# Shaping a minibinder against a DUF2283 protein

The surface this binder covers is a stretch of beta strands and neighbouring loops, where exposed hydrophobic side chains lie beside acidic ones. It belongs to a DUF2283 domain-containing protein from Actinomycetes, and the sequence may represent just one domain.

Target sequence: MRIEYDASANMAYIYLVDKIAPGEAVRQVPAEDNTAILDYDSDGRLLGIELFSARRRLHPELLSSADRIDGEPRQPSV

The binder has 68 residues and meets the target with its second and third helices.

Starting binder: QKIDLSRLTDPEILEILRIAVESAKKDLPGASPSEIRRQIYKQLQFARRREGFSPEFIRALLDSFELQ

A model of the two together, with the target as the first chain:
Amino acid sequence: MRIEYDASANMAYIYLVDKIAPGEAVRQVPAEDNTAILDYDSDGRLLGIELFSARRRLHPELLSSADRIDGEPRQPSV
Amino acid sequence: QKIDLSRLTDPEILEILRIAVESAKKDLPGASPSEIRRQIYKQLQFARRREGFSPEFIRALLDSFELQ
């Protein structure tokens, strides 16, 4: 499990698998409060969690351990 | 160079936009409309980076949307 954090965007992504292949995340489900999006594969397995408002939604210990990608542009996942 | 206009009405993309707007307003209380728009731009770059959204597409999406 690893976390990517963009402080400028105040966004984070929690990878529950080592990588997510292009097209592998086929269903995106907003969680309660609509600040998290749960990504699932075609078998209904959870792949990762996208978080808006990351500084409000992630414990500071998780933010401090996350991979910082500040200002990361709109790069596609491989 | 045409942006695929059918994607501007994709319900999944519009839901992500709605979440981004709501989050940006909570994150930046009292910010100007232009500051909110800039924040949403950064959020959309992050949120859709696995999809490979171009800067042009994100600008077109935001231009078609009214901040409220």
């Amino acid at each position: 499990m690893r976390i990517e954090y963009d402080a400028s965007a105040n966004m984070a992504y929690i990878y529950l698998v080592d990588k997510i292949a292009p097209g592998e995340a086929v269903r995106q489900v907003p969680a309660e409060d609509n600040t998290a999006i749960l990504d699932y594969d075609s078998d209904g397995r959870l792949l990762g969690i996208e978080l808006f408002s990351a500084r409000r939604r992630l414990h500071p210990e998780l933010l401090s351990s996350a991979d910082r990608i500040d200002g990361e542009p709109r790069q596609p996942s491989v | 160079q045409k942006i695929d206009l059918s994607r501007l009405t994709d319900p999944e993309i519009l839901e992500i936009l709605r979440i981004a707007v709501e989050s940006a307003k909570k994150d930046l209380p009292g910010a100007s409309p232009s500051e909110i728009r800039r924040q949403i731009y950064k959020q959309l770059q992050f949120a859709r980076r696995r999809e490979g959204f171009s800067p042009e597409f994100i600008r077109a999406l935001l231009d078609s949307f009214e901040l409220q």

All complexes here are modelled, and all binding outcomes are predicted from them rather than measured. Each design adds substitutions to the baseline, the best binder so far, and these carry forward only if it scores above that baseline.

## Helices 2 and 3 against the strands and loops

What do F46Q and R50K do to helix 3, where Phe46 lies against the target's Asp6, Met11, Ala12, Tyr13 and Ile69, and Arg50 against its Tyr13? Computed binding goes down sharply, and the binder cannot be placed reliably. Losing the broad aromatic contact is a likely cause, though the two substitutions are not separated.

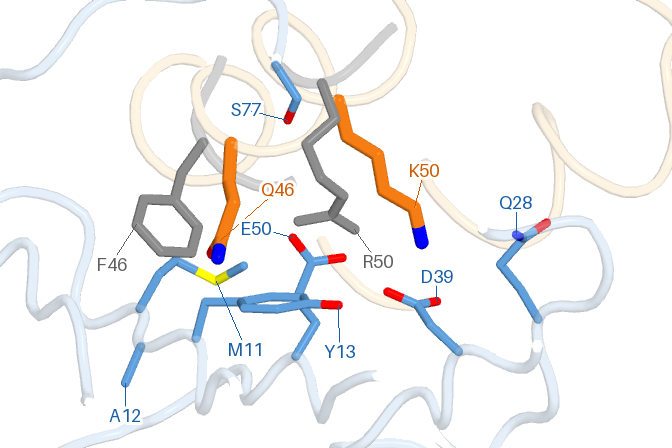
F46Q and R50K laid onto the earlier pose, with old side chains gray, new ones orange, and target residues including Met11 and Tyr13 blue. Only one of the repeated predictions is pictured each time, with dashes for its possible hydrogen bonds; the text counts only contacts that most of the models share.

The binder's Asp27 hydrogen-bonds to target Asn10 and Ser53 and pairs with target Arg56. Its Gln39 bonds to the backbone of target Ser8 and Ala9, while its Ile58, in helix 4, has no stable partner. How do D27N, Q39S and I58D fare? They score far below the baseline, with no dependable placement. Weakened polar contacts could be responsible, as could a new charge disturbing the binder's fold.

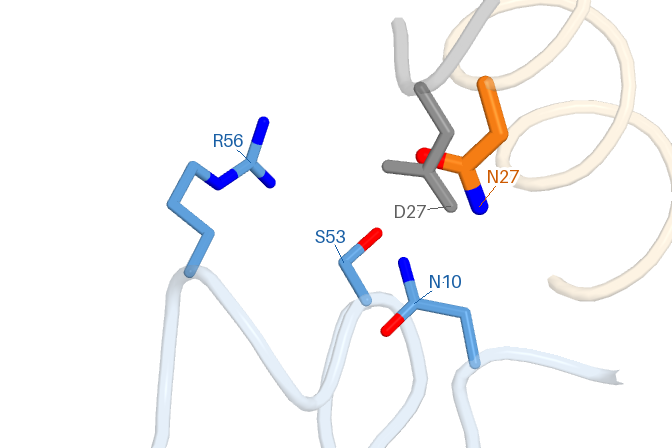
D27N beside target Asn10, Ser53 and Arg56.

What if E12R and E51R reverse two charges, when Glu12 in helix 2 only grazes target Gln28 and Glu51 in helix 3 holds nothing? The modelled interaction gets stronger, and both are kept. Arg12 finds no lasting partner, but Arg51 forms salt bridges with target Asp39 and Glu50, hydrogen-bonds to target Gln28 and touches target Ile37. Matching this acidic patch plausibly helps, although either substitution may contribute.

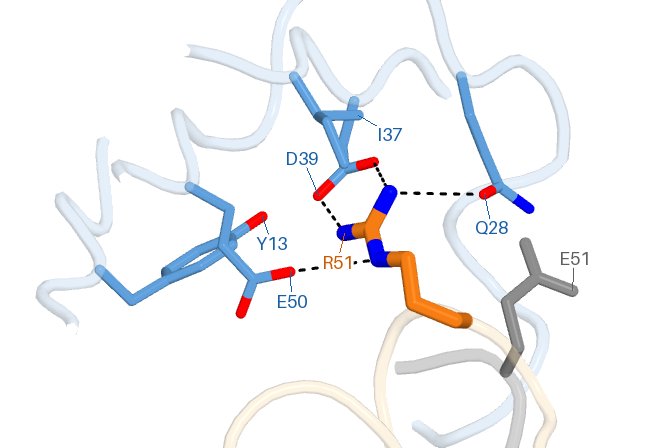
E51R near target Gln28, Asp39 and Glu50, with the old binder laid onto the new pose.

## Around the target's Met11 and Phe52

The binder's Ser23 rests on target Phe52, and its Gln43 on target Met11 and Phe52. Do S23A and Q43M make a difference? Computed binding is essentially unchanged, so the baseline stays. Ala23 keeps its contact, while Met43 touches only target Met11. Extra hydrophobicity here seems to offer little.

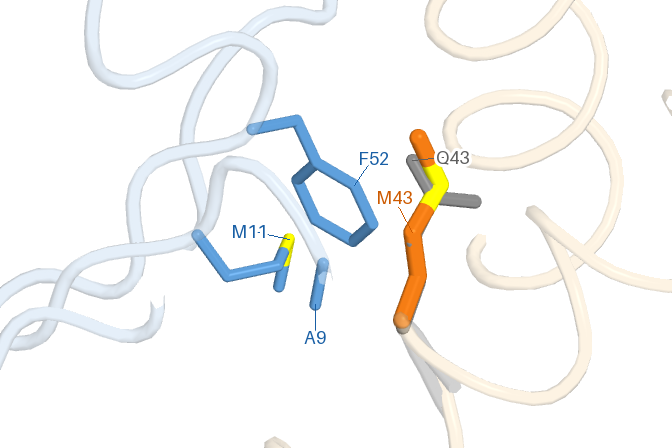
Q43M among target Ala9, Met11 and Phe52.

What about Q43K at that same glutamine, with R48L at a helix 3 position that does not engage the target? This design is superior by the score and becomes the baseline. Lys43 lies along target Met11 and hydrogen-bonds to the backbone of target Ala9 and Phe52, although binder Asp27 loses its links to target Ser53 and Arg56. Lysine probably fits because its carbon chain covers a nonpolar surface while its amine reaches backbone carbonyls. Leu48's share is unknown.

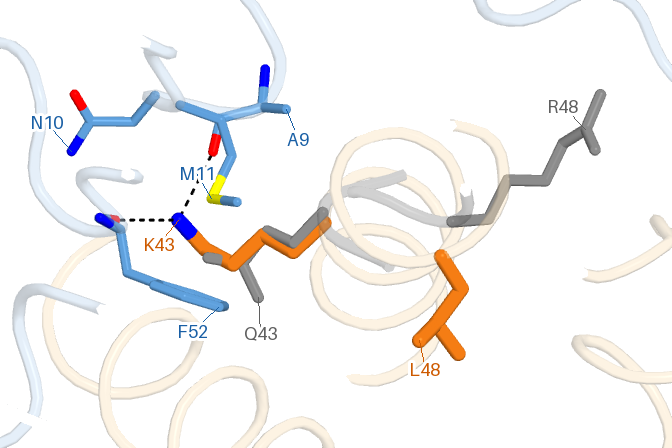
Q43K and R48L, with target Ala9, Met11 and Phe52.

Binder Phe46 now also touches target Glu50, and binder Arg51 bridges target Asp39 and Glu50. Where do F46I and R51H lead? Computed binding goes down. Ile46 reaches only target Asp6 and Met11, and His51 rests on target Gln28 without either salt bridge. Reduced coverage and lost charge may both matter.

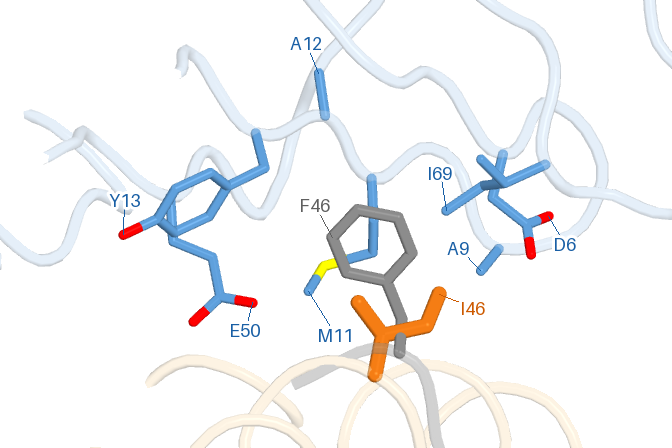
F46I against target Asp6, Met11, Tyr13 and Ile69.

What happens when K43M replaces the backbone-bonding lysine and R49G removes a helix 3 arginine that currently has no firm contact? The modelled interaction gets weaker. Met43 touches target Met11 and Phe52 but cannot supply lysine's hydrogen bonds, and glycine may also loosen the helix.

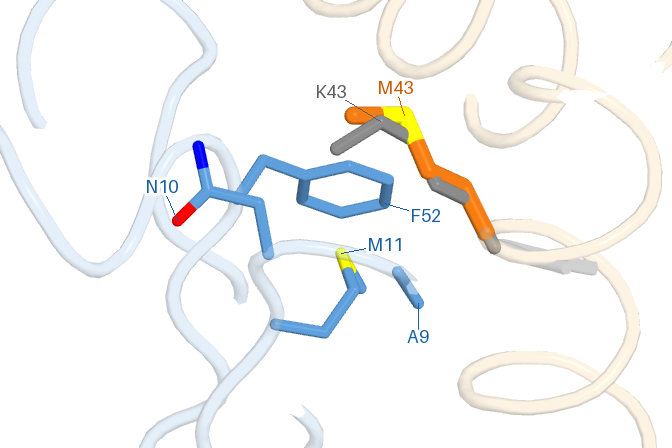
K43M beside target Ala9, Met11 and Phe52.

## The flanks and centre of the interface

Binder Glu15, in helix 2, sits on target Pro30, while binder Gln45, in helix 3, has no regular partner. How do E15M and Q45V compare? They score above the baseline and carry forward. Met15 spans target Gln28 and Pro30, and Val45 meets target Gly71. Nonpolar side chains may settle more readily on these flanks.

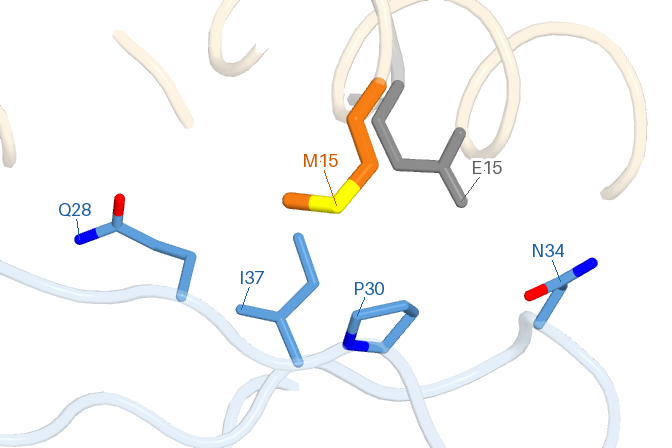
E15M near target Gln28 and Pro30.

What follows from I3V, in a binder loop with no sustained target contact, combined with K43M at the lysine bonded to target Ala9 and Phe52? The design is inferior by the score. Val3 gains no contact, and Met43 again lacks the backbone bonds, the likelier explanation.

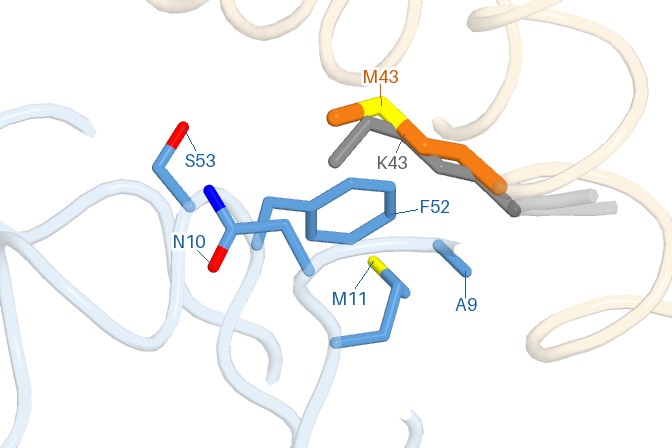
K43M with target Ala9, Met11, Phe52 and Ser53.

And if K43M replaces that lysine alongside V21I, at a helix 2 valine that does not engage the target? Computed binding goes down. Ile21 adds no contact, and although binder Asp27 regains its links to target Ser53 and Arg56, these apparently cannot make up for the lysine.

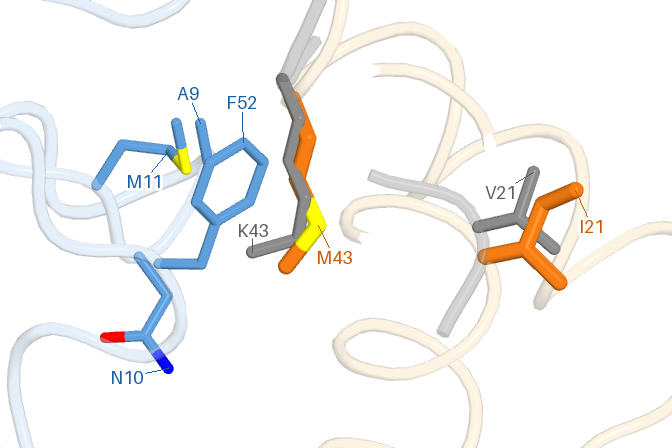
K43M and V21I, with target Ala9, Met11 and Phe52.

How do K43S and V45M fare, replacing the same lysine and the valine on target Gly71? They score below the baseline. Ser43 keeps the backbone bond to target Ala9 but not to target Phe52, and Met45 merely brushes target Glu72. Serine is probably too short to bridge both backbone sites.

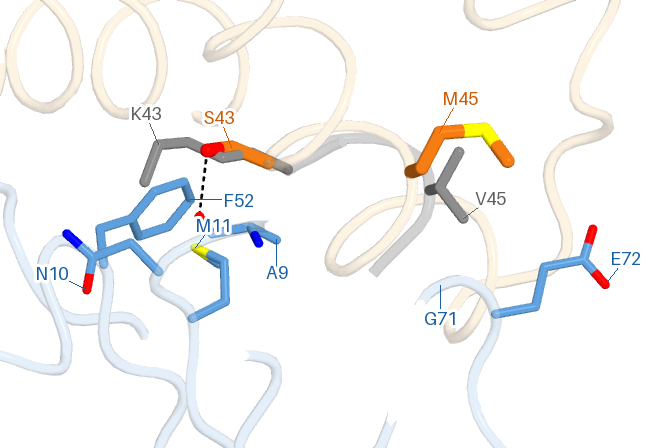
K43S and V45M near target Ala9, Phe52, Gly71 and Glu72.

What comes of V45L and F46A, which replace that valine and the ring spread over the target's Met11 and Tyr13 patch? The modelled interaction gets weaker. Leu45 has no consistent partner, and Ala46 touches only target Met11. As with glutamine and isoleucine, alanine seems a poor stand-in for the ring, though position 46 never changes alone.

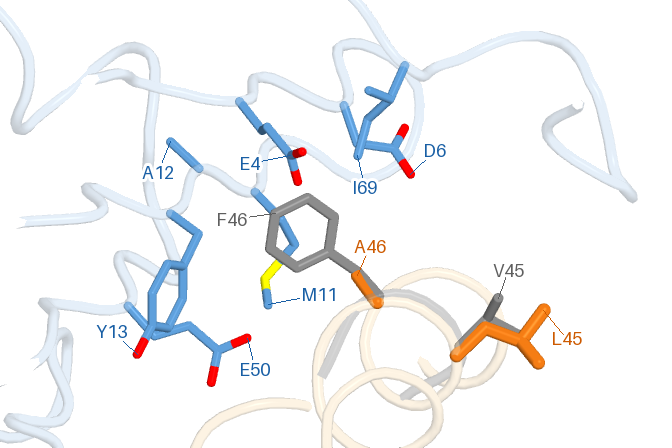
F46A and V45L, with target Asp6, Met11, Tyr13 and Ile69.

## Helix 2, the loops and the target's tail

In helix 2, Ile16 skims target Ile37 and Phe52, and Ser23 rests on the latter. Arg59 in helix 4 has no stable contact. What do I16F, S23A and R59D bring? Computed binding goes up, and all three join the baseline. Phe16 lies against target Gln28, Ile37 and Phe52, and Ala23 keeps its contact. Along the target's tail, binder Val45 meets target Glu72, binder Arg49 meets target Pro73, and binder Arg50 bonds backbone to backbone with target Ser77. The larger ring plausibly fills spare room, but its effect is not isolated.

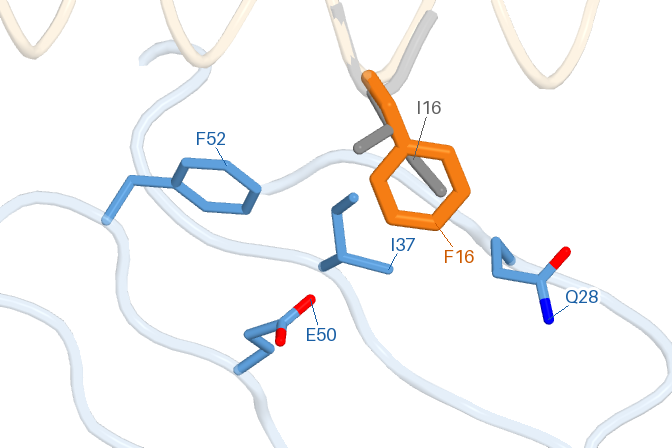
I16F against target Gln28, Ile37 and Phe52.

Binder Lys42 hydrogen-bonds to target Ser8 and touches target Ala9, while binder Arg49 now pairs with target Glu72 and lies on target Pro73. What is the effect of K42A and R49K? The design is inferior by the score. Ala42 retains only target Ala9, Lys49 lets go of the tail, and binder Arg50 loses its backbone bonds there. Either site could account for the decline.

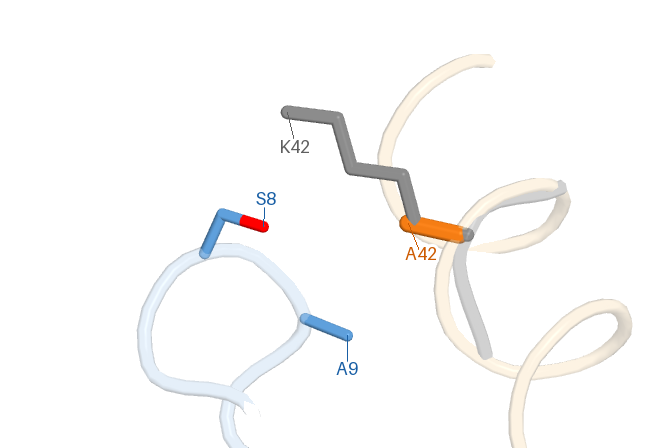
K42A beside target Ser8 and Ala9.

What if R12E and K43Q restore two starting residues, replacing an arginine that grazes target Val26 and Gln28 and the backbone-bonding lysine? The modelled interaction gets much weaker. Glu12 just reaches target Gln28, and Gln43 touches target Met11 and Phe52 without the backbone bonds. A more negative binder facing an acidic target may compound that loss.

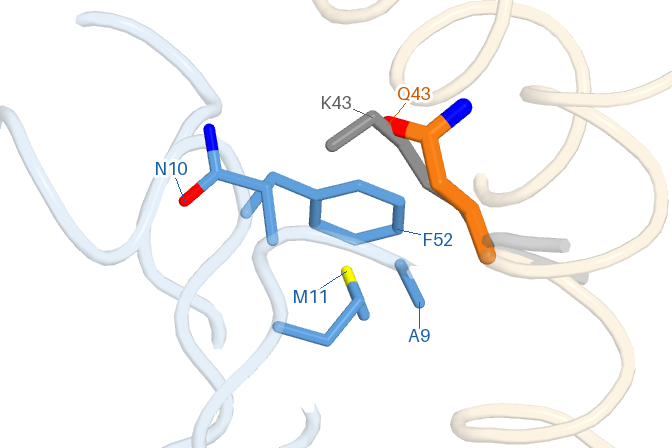
K43Q among target Ala9, Met11 and Phe52.

Ser6 in helix 1 and Tyr41 in helix 3 lack lasting target contacts, and Pro55 in helix 4 only brushes target Glu72. How do S6R, Y41F and P55A turn out? They score far below the baseline. None of the new residues engages the target, and binder Arg49 and Arg50 lose some tail contacts. The contacts do not readily explain so large a drop.

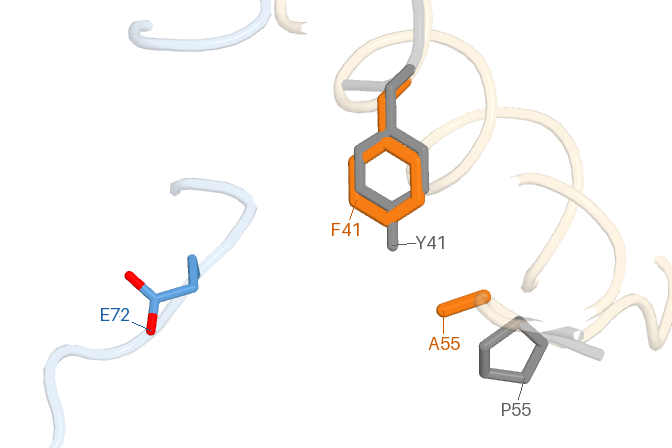
P55A and Y41F, with target Glu72.

What results from A20L and R51L, where Ala20 in helix 2 sits on target Phe52, and Arg51 bridges target Asp39 and Glu50 and touches target Val78? Computed binding goes down steeply, and the binder shifts. Leu20 reaches target Met11 and Phe52, while Leu51 holds nothing. Lost salt bridges and crowding at position 20 are both plausible causes.

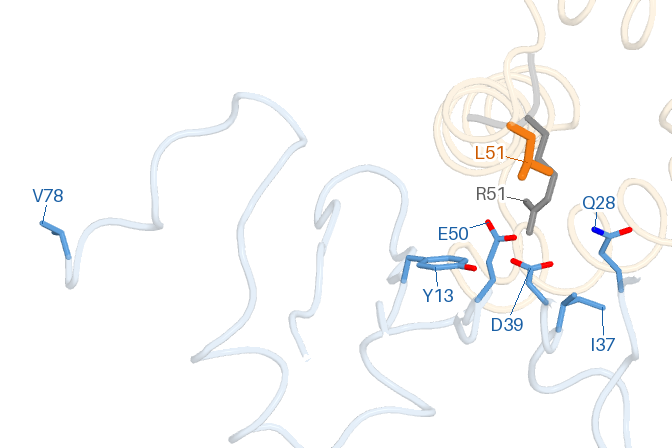
R51L near target Asp39, Glu50 and Val78.

## The whole interface

The best design carries E12R, E15M, I16F, S23A, Q43K, Q45V, R48L, E51R and R59D. It scores far above the start, and its interface is predicted with confidence.

Final binder: QKIDLSRLTDPRILMFLRIAVEAAKKDLPGASPSEIRRQIYKKLVFALRRRGFSPEFIDALLDSFELQ

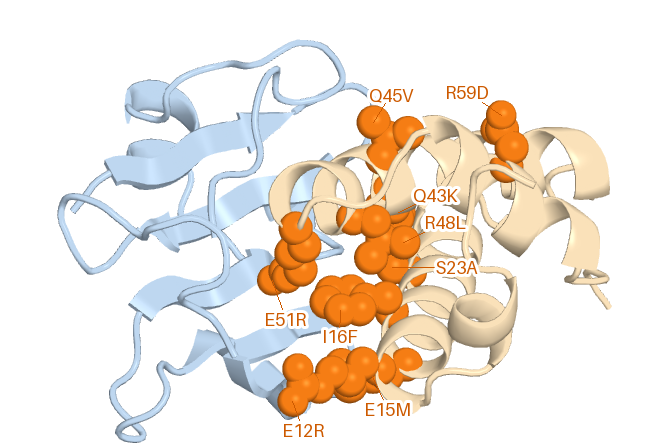
The final complex, with the target pale blue, the binder pale orange and side chains that differ from the start as orange spheres.

The predictions favor a hydrophobic centre bordered by long, positive side chains. On binder helix 2, Phe16, Ile19, Ala20 and Ala23 surround target Phe52, and Met15 covers target Pro30. On helix 3, the preferred residues are an aromatic ring at 46 over target Met11 and Tyr13, a compact valine at 45, lysine at 43 to bridge the backbone of target Ala9 and Phe52, and arginine at 51 for target Asp39 and Glu50. The binder's Asp27, Gln39 and Lys42 hydrogen-bond to the target's Ser8 to Asn10 turn, while binder Arg49 and Arg50 hold the tail.

The predictions argue against shrinking position 46, replacing lysine at 43, removing positive charge at 51 and, more tentatively, enlarging position 20. Even residues outside the interface cannot be assumed free to change. Because the substitutions come in groups, these preferences remain inferences, best supported where a pattern recurs, as at binder positions 43, 46 and 51.